# Binder edits against a Lahexavirus DUF2824 family protein

The target is a DUF2824 family protein from Lahexavirus, possibly one domain of it.

Target sequence: MYTFRKTTLSELKGDIDLEEVVTPLLTDDVNLEEVLTELERIPLISVTLGSGEALGFFLYEPVGSSVETHAFIPVCNRNRSMAILRAFRRYLTEGCGFERIYTTVTGDFSYIVRALRMIGFKQFFREDGIVSKNGTLYDLYHLEYIKE

Starting minibinder: MEEYEIGEDYRVELEFYDDPDDIRLRVRVFDRDSEEPLEDMTVRGGPARNLYRRLLNLFKIYDEQGDISAERVIEIALFRARRALRGLDFFFAV

This is the structural model for those sequences.
Amino acid sequence: MYTFRKTTLSELKGDIDLEEVVTPLLTDDVNLEEVLTELERIPLISVTLGSGEALGFFLYEPVGSSVETHAFIPVCNRNRSMAILRAFRRYLTEGCGFERIYTTVTGDFSYIVRALRMIGFKQFFREDGIVSKNGTLYDLYHLEYIKE
Amino acid sequence: MEEYEIGEDYRVELEFYDDPDDIRLRVRVFDRDSEEPLEDMTVRGGPARNLYRRLLNLFKIYDEQGDISAERVIEIALFRARRALRGLDFFFAV
Repeated sequence: MYTFRKTTLSELKGDIDLEEVVTPLLTDDVNLEEVLTELERIPLISVTLGSGEALGFFLYEPVGSSVETHAFIPVCNRNRSMAILRAFRRYLTEGCGFERIYTTVTGDFSYIVRALRMIGFKQFFREDGIVSKNGTLYDLYHLEYIKE
Repeated sequence: MEEYEIGEDYRVELEFYDDPDDIRLRVRVFDRDSEEPLEDMTVRGGPARNLYRRLLNLFKIYDEQGDISAERVIEIALFRARRALRGLDFFFAV
């Protein structure tokens, strides 16, 4: 059973290699230190299995009845991604009562786009070639889950 | 200053200062005819230039495609502006 709880970046450092999970997300105009500094200012939610170490974490930014979120799941836990994302969707909609979950995914993470679609997210918008990472342009996918 | 009408209900004003020593973007969102903004944010530095390009692209797609609601366009614009204001001008990988 996956458990979600509010946490801080400082608490996560012992469990998660922050450089590993953040570096692939960096666009060409930001660096790791800037992103880590700003992540200290944002509400975060960790996911654990049982009483173990954090398996990953999420940004958590509510706006009205909607919530924007992004997942940070280490490669070693990638095989659990769909189960974690499905559990988190349920946590946000049934546990927290949000009516809508919104997220974005860049094209270099097509596996995550497919996983989100499989758990009921719908792509409603795509921006072609708007994200630059190491000189490569990626599309940006906009996805949402609407609570039934 | 640039103005964008987003659907029937919203107006967005963008003021981009491309001064190499002080790059800034001011983003103001209004109910269409209101003089008081619903949101008023000023982003500085590299994040301002990236936000400006991304907002122009977003509004262009809105004008061309027509299948996305004005409310969703404004929501995306505001999420981007808030992240750029904090220096997080990306949000990628779920």

Every structure and outcome here is computed, and none rests on a binding measurement.

## Variant 1

Editing binder leucine 58 to isoleucine and phenylalanine 79 to leucine makes little difference in silico. In helix 1, Ile58 still packs on target Phe125 and adds Glu127. In helix 2, the smaller Leu79 keeps target Tyr102 but loses Val63 and Glu68. Gains and losses may cancel, and the starting design remains the running best.

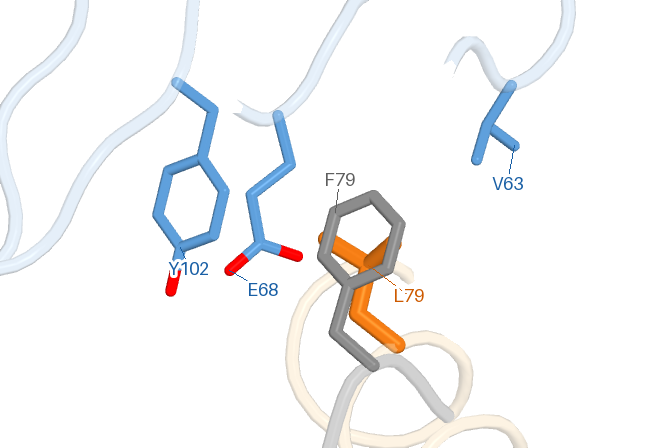
Phenylalanine 79 to leucine beside target Val63, Glu68 and Tyr102, with the old side chain gray, the new one orange and target residues blue. Dashes in these pictures mark polar contacts in a single prediction; a bond that most other predictions lack is treated as absent in the text.

## Variant 2

With phenylalanine 92 to isoleucine and valine 94 to serine, the modelled interface holds level. Ile92 settles against target Leu25, His70 and Phe72, where the ring made only glancing contact. The polar, terminal Ser94 keeps target Ile112 and meets Ala71, but leaves Thr103, Val105 and Leu116. Neither edit is kept.

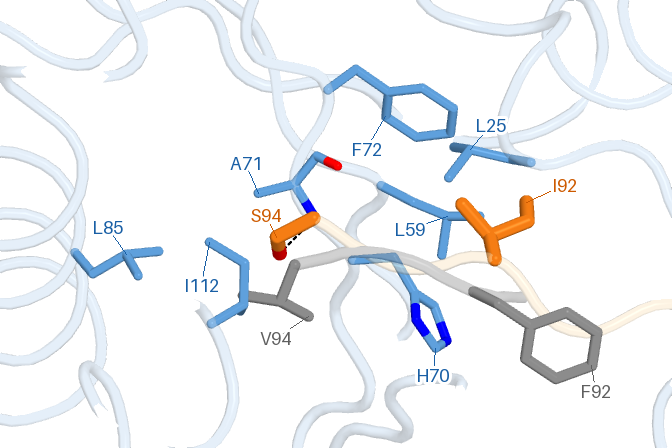
Phenylalanine 92 to isoleucine and valine 94 to serine, with target Leu25, His70, Ala71, Phe72 and Ile112.

## Variant 3

Arginine 72 to phenylalanine and arginine 82 to histidine, both in helix 2, make the binder far less likely to bind, by the model. No reliable pose emerges. Binder Arg72 had packed on target Phe124 and formed a salt bridge with Glu144, whereas Arg82 only grazed target Val63. The lost bridge is the likelier cause, and both edits are dropped.

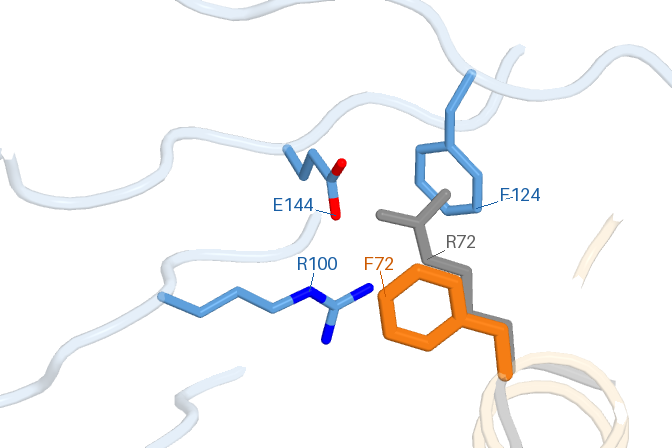
Arginine 72 to phenylalanine, with target Arg100, Phe124 and Glu144.

## Variant 4

Aspartate 89 to glutamine leaves the prediction essentially unchanged. This helix 3 edit removes a negative charge near target Asp29 and adds packing on Val30. The repulsion apparently costs little, and the running best stands.

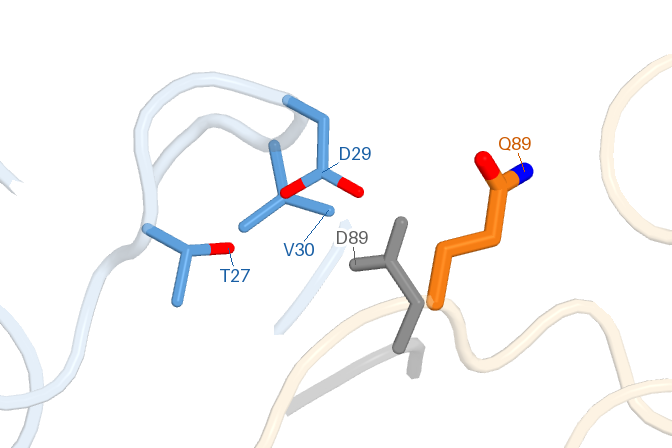
Aspartate 89 to glutamine, with target Thr27, Asp29 and Val30.

## Variant 5

A variant combining asparagine 50 to arginine with arginine 54 to lysine outperforms the running best in silico. Binder Asn50 had hydrogen-bonded to target Asp29. The longer, positive Arg50 packs against that residue, bonds to its backbone and forms a salt bridge with it. Position 54 stays marginal, so charge pairing at 50 is the probable, though not isolated, cause. Both edits carry forward.

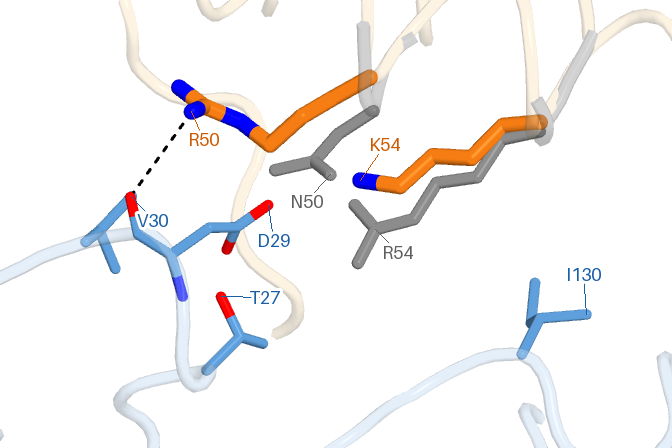
Asparagine 50 to arginine and arginine 54 to lysine, with target Thr27, Asp29, Val30 and Ile130.

## Variant 6

After arginine 72 to methionine and arginine 80 to glutamine, the modelled interface deteriorates sharply. Met72 preserves packing on target Phe124 but cannot pair with Glu144. Neutral Gln80 gives up the salt bridge to target Glu127 and only brushes the surface. Either loss could be responsible, and both arginines stay.

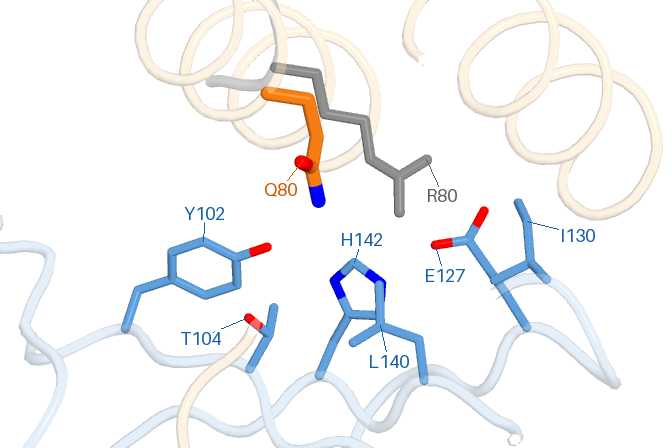
Arginine 80 to glutamine, with target Tyr102, Thr104, Glu127, Ile130, Leu140 and His142.

## Variant 7

Isoleucine 61 to asparagine, together with isoleucine 68 to valine, makes binding more likely, by the model. Asn61 in helix 1 retains packing on target Phe125 and Glu127, and its amide adds a hydrogen bond to the Asp128 backbone. Val68, in the following loop, still covers target Phe124 and Phe125, while binder Gln65 gains a bond to the target's Arg126 backbone. Satisfying these backbone groups may outweigh the new proximity of binder Glu64 to target Asp128. This becomes the running best.

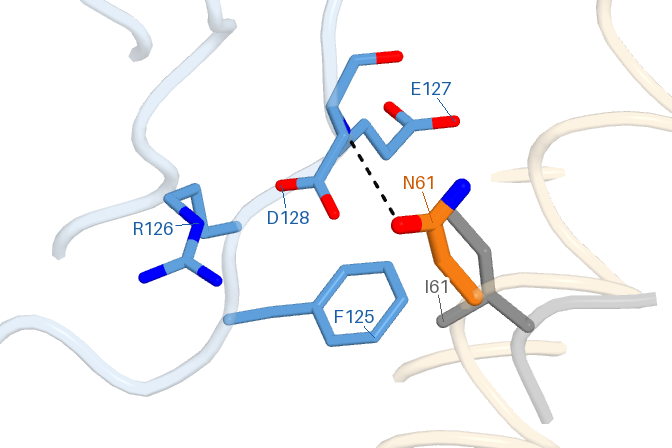
Isoleucine 61 to asparagine, with target Phe125, Arg126, Glu127 and Asp128.

## Variant 8

The variant with arginine 72 to isoleucine and phenylalanine 79 to tryptophan underperforms badly in silico. Ile72 touches target Phe124 but loses the Glu144 bridge and packing on Arg100. Bulky Trp79 shifts from target Val63 and Tyr102 to Glu68, and binder Val68 and Ile76 lose aromatic partners. Extra hydrophobicity seems a poor substitute for charge pairing, and the pair is discarded.

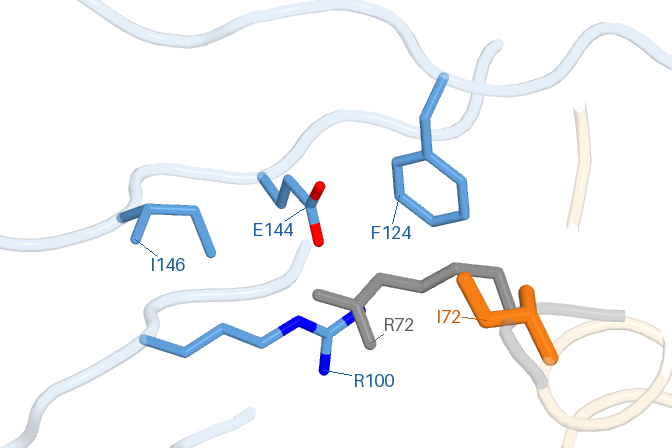
Arginine 72 to isoleucine, with target Arg100, Phe124, Glu144 and Ile146.

## Variant 9

Arginine 80 to glutamine, now with phenylalanine 91 to tyrosine, leaves the binder much less likely to bind, by the model. Tyr91 finds target Thr27, Val131 and Leu140, where phenylalanine had no lasting partner. However, Gln80 loses the bridge to target Glu127, and binder Asn61 loses its backbone bond. With Arg72 intact this time, suspicion falls on the Gln80 edit shared with variant 6. Neither edit is retained.

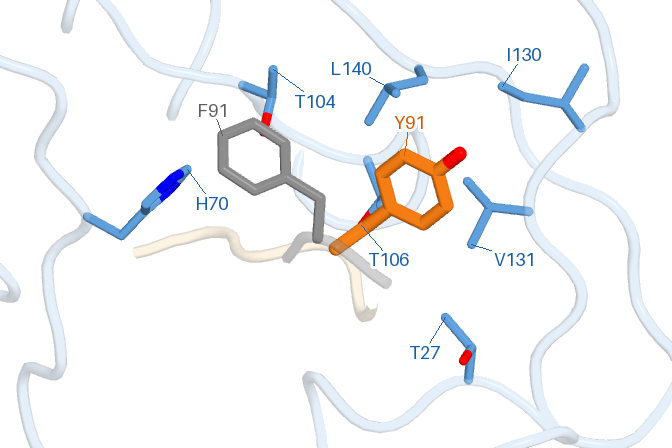
Phenylalanine 91 to tyrosine, with nearby target residues including Thr27, Val131 and Leu140.

## Variant 10

Pairing arginine 50 to histidine with arginine 72 to methionine makes the modelled interface deteriorate greatly. His50 packs on target Asp29, as arginine does in the running best. Met72 again keeps target Phe124 without the Glu144 bridge, and binder Asn61 loses its hold on target Phe125 and Asp128. The damage thus appears to spread beyond the edited sites, and the running best is unchanged.

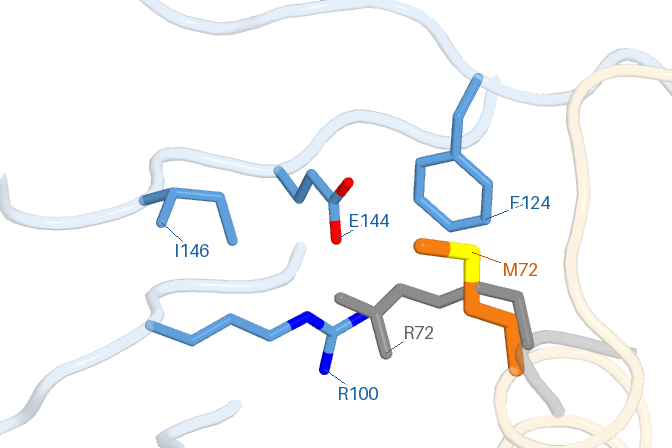
Arginine 72 to methionine, with target Arg100, Phe124, Glu144 and Ile146.

## Variant 11

With phenylalanine 90 to serine alone, the modelled interface improves. The ring had packed on target Val30 and Val35. Ser90 keeps Val30 and hydrogen-bonds to target Glu38 through both side chain and backbone. The binder backbone also gains bonds from Phe91 to target Glu38 and from Gly87 to target Arg41. A small polar residue probably lets helix 3 settle against this charged target helix. The edit joins the running best.

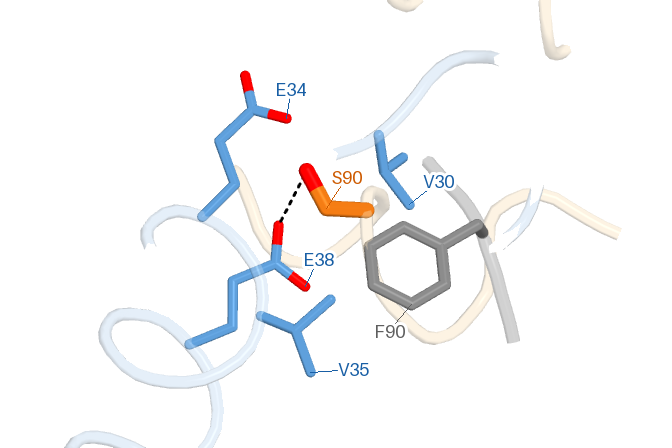
Phenylalanine 90 to serine, the old binder laid onto the new pose, with target Val30, Glu34, Val35 and Glu38.

## Variant 12

Phenylalanine 79 to arginine plus phenylalanine 91 to leucine outperforms the running best in silico. Arg79 trades target Val63 for packing on Tyr102 and a salt bridge with Glu68, despite the nearby positive Arg100. Leu91 keeps its backbone bond to target Glu38 and its contact with Leu59, while moving from His70 and Phe72 to Glu38, Leu39 and Ile42. Charge pairing and aliphatic fit could each contribute, and both edits are adopted.

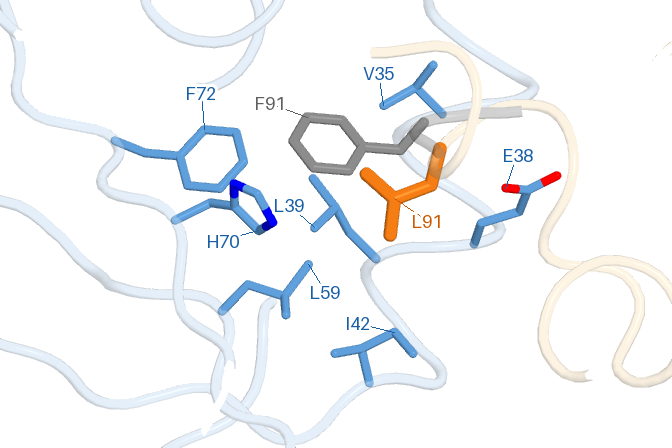
Phenylalanine 91 to leucine, with target Glu38, Leu39, Ile42, Leu59, His70 and Phe72.

## Variant 13

Glutamate 15 to aspartate and glycine 46 to glutamate have no appreciable effect in silico. These binder positions, in strand 2 and helix 1, have no persistent target contact before or after. Neither edit carries forward.

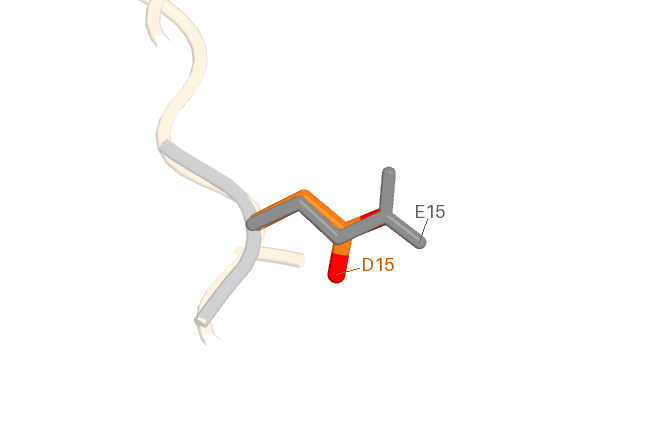
Glutamate 15 to aspartate, with no target residue close enough to be drawn.

## Variant 14

With alanine 77 to leucine and arginine 86 to glutamate, the binder is about as likely to bind, by the model. Position 77 stays out of contact. Glu86 forfeits a salt bridge with target Glu61 but keeps the backbone bond to Arg41, which suggests that this bridge is dispensable. The running best stays.

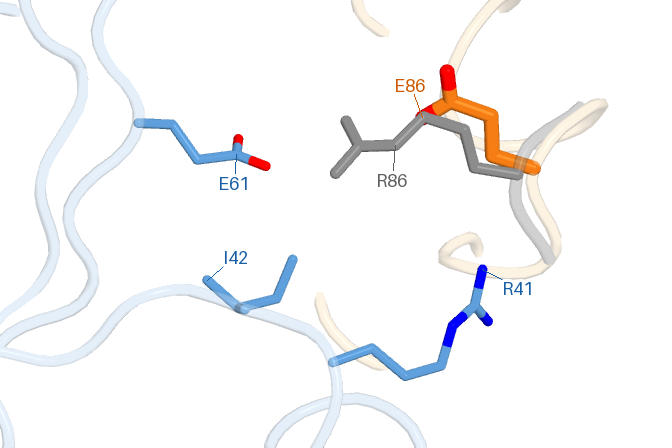
Arginine 86 to glutamate, with target Arg41, Ile42 and Glu61.

## Variant 15

Alanine 93 to glycine leaves the modelled interface much as it was. The alanine only skimmed target Thr27, Asp29 and Val30, and glycine still skims Thr27, so the methyl group seems to matter little. The edit is set aside.

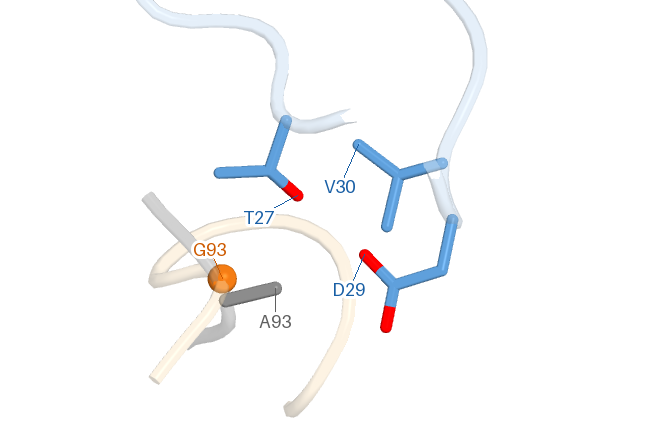
Alanine 93 to glycine, with target Thr27, Asp29 and Val30.

## Variant 16

Leucine 58 to tyrosine with arginine 72 to aspartate underperforms by a wide margin in silico. Tyr58 preserves packing on target Phe125 and Glu127. Asp72 loses packing on target Arg100 and Phe124 and confronts Glu144 with a like charge, plausibly turning attraction into repulsion. Both edits are dropped.

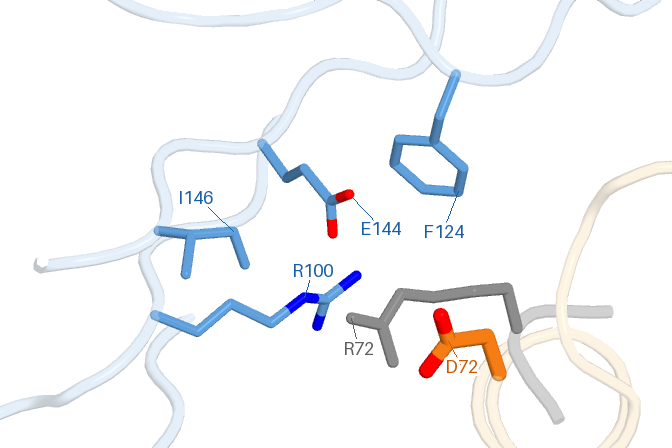
Arginine 72 to aspartate, with target Arg100, Phe124, Glu144 and Ile146.

## What the target wants

The overall best is variant 12, which carries Arg50, Lys54, Asn61, Val68, Arg79, Ser90 and Leu91. It far outperforms the start in silico, with a confidently modelled interface.

Final sequence: MEEYEIGEDYRVELEFYDDPDDIRLRVRVFDRDSEEPLEDMTVRGGPARRLYRKLLNLFKNYDEQGDVSAERVIEIALRRARRALRGLDSLFAV

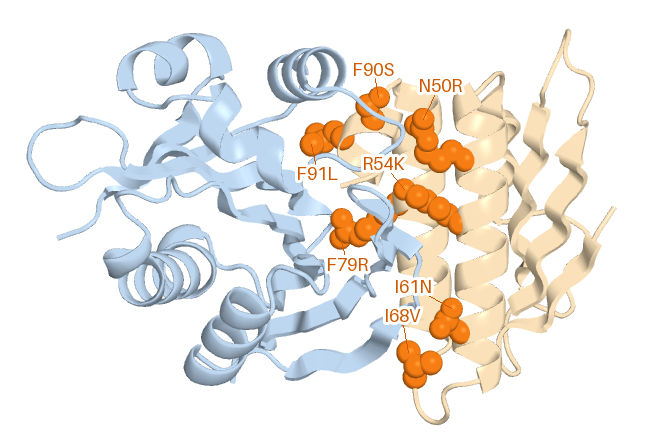
The final complex, target pale blue and binder pale orange, with side chains that differ from the start as orange spheres.

The predictions favor binder arginines facing target carboxylates: 72 with Glu144, 80 with Glu127, 79 with Glu68 and 50 with Asp29. They also favor keeping target Phe124 and Phe125 covered, here by binder Leu58, Val68 and Ile76, with a neighboring amide at 61 to bond to the target backbone. In helix 3, they favor a small hydrogen-bonding residue at 90 facing target Glu38, and an aliphatic one at 91 against target Leu39, Ile42 and Leu59.

The changes to avoid are hydrophobic or acidic residues at binder position 72 and loss of the charge at 80. Every such variant is predicted to fare far worse, although each also carries a second edit. The edits tried at binder positions 15, 46, 77, 86, 89 and 93 make little predicted difference.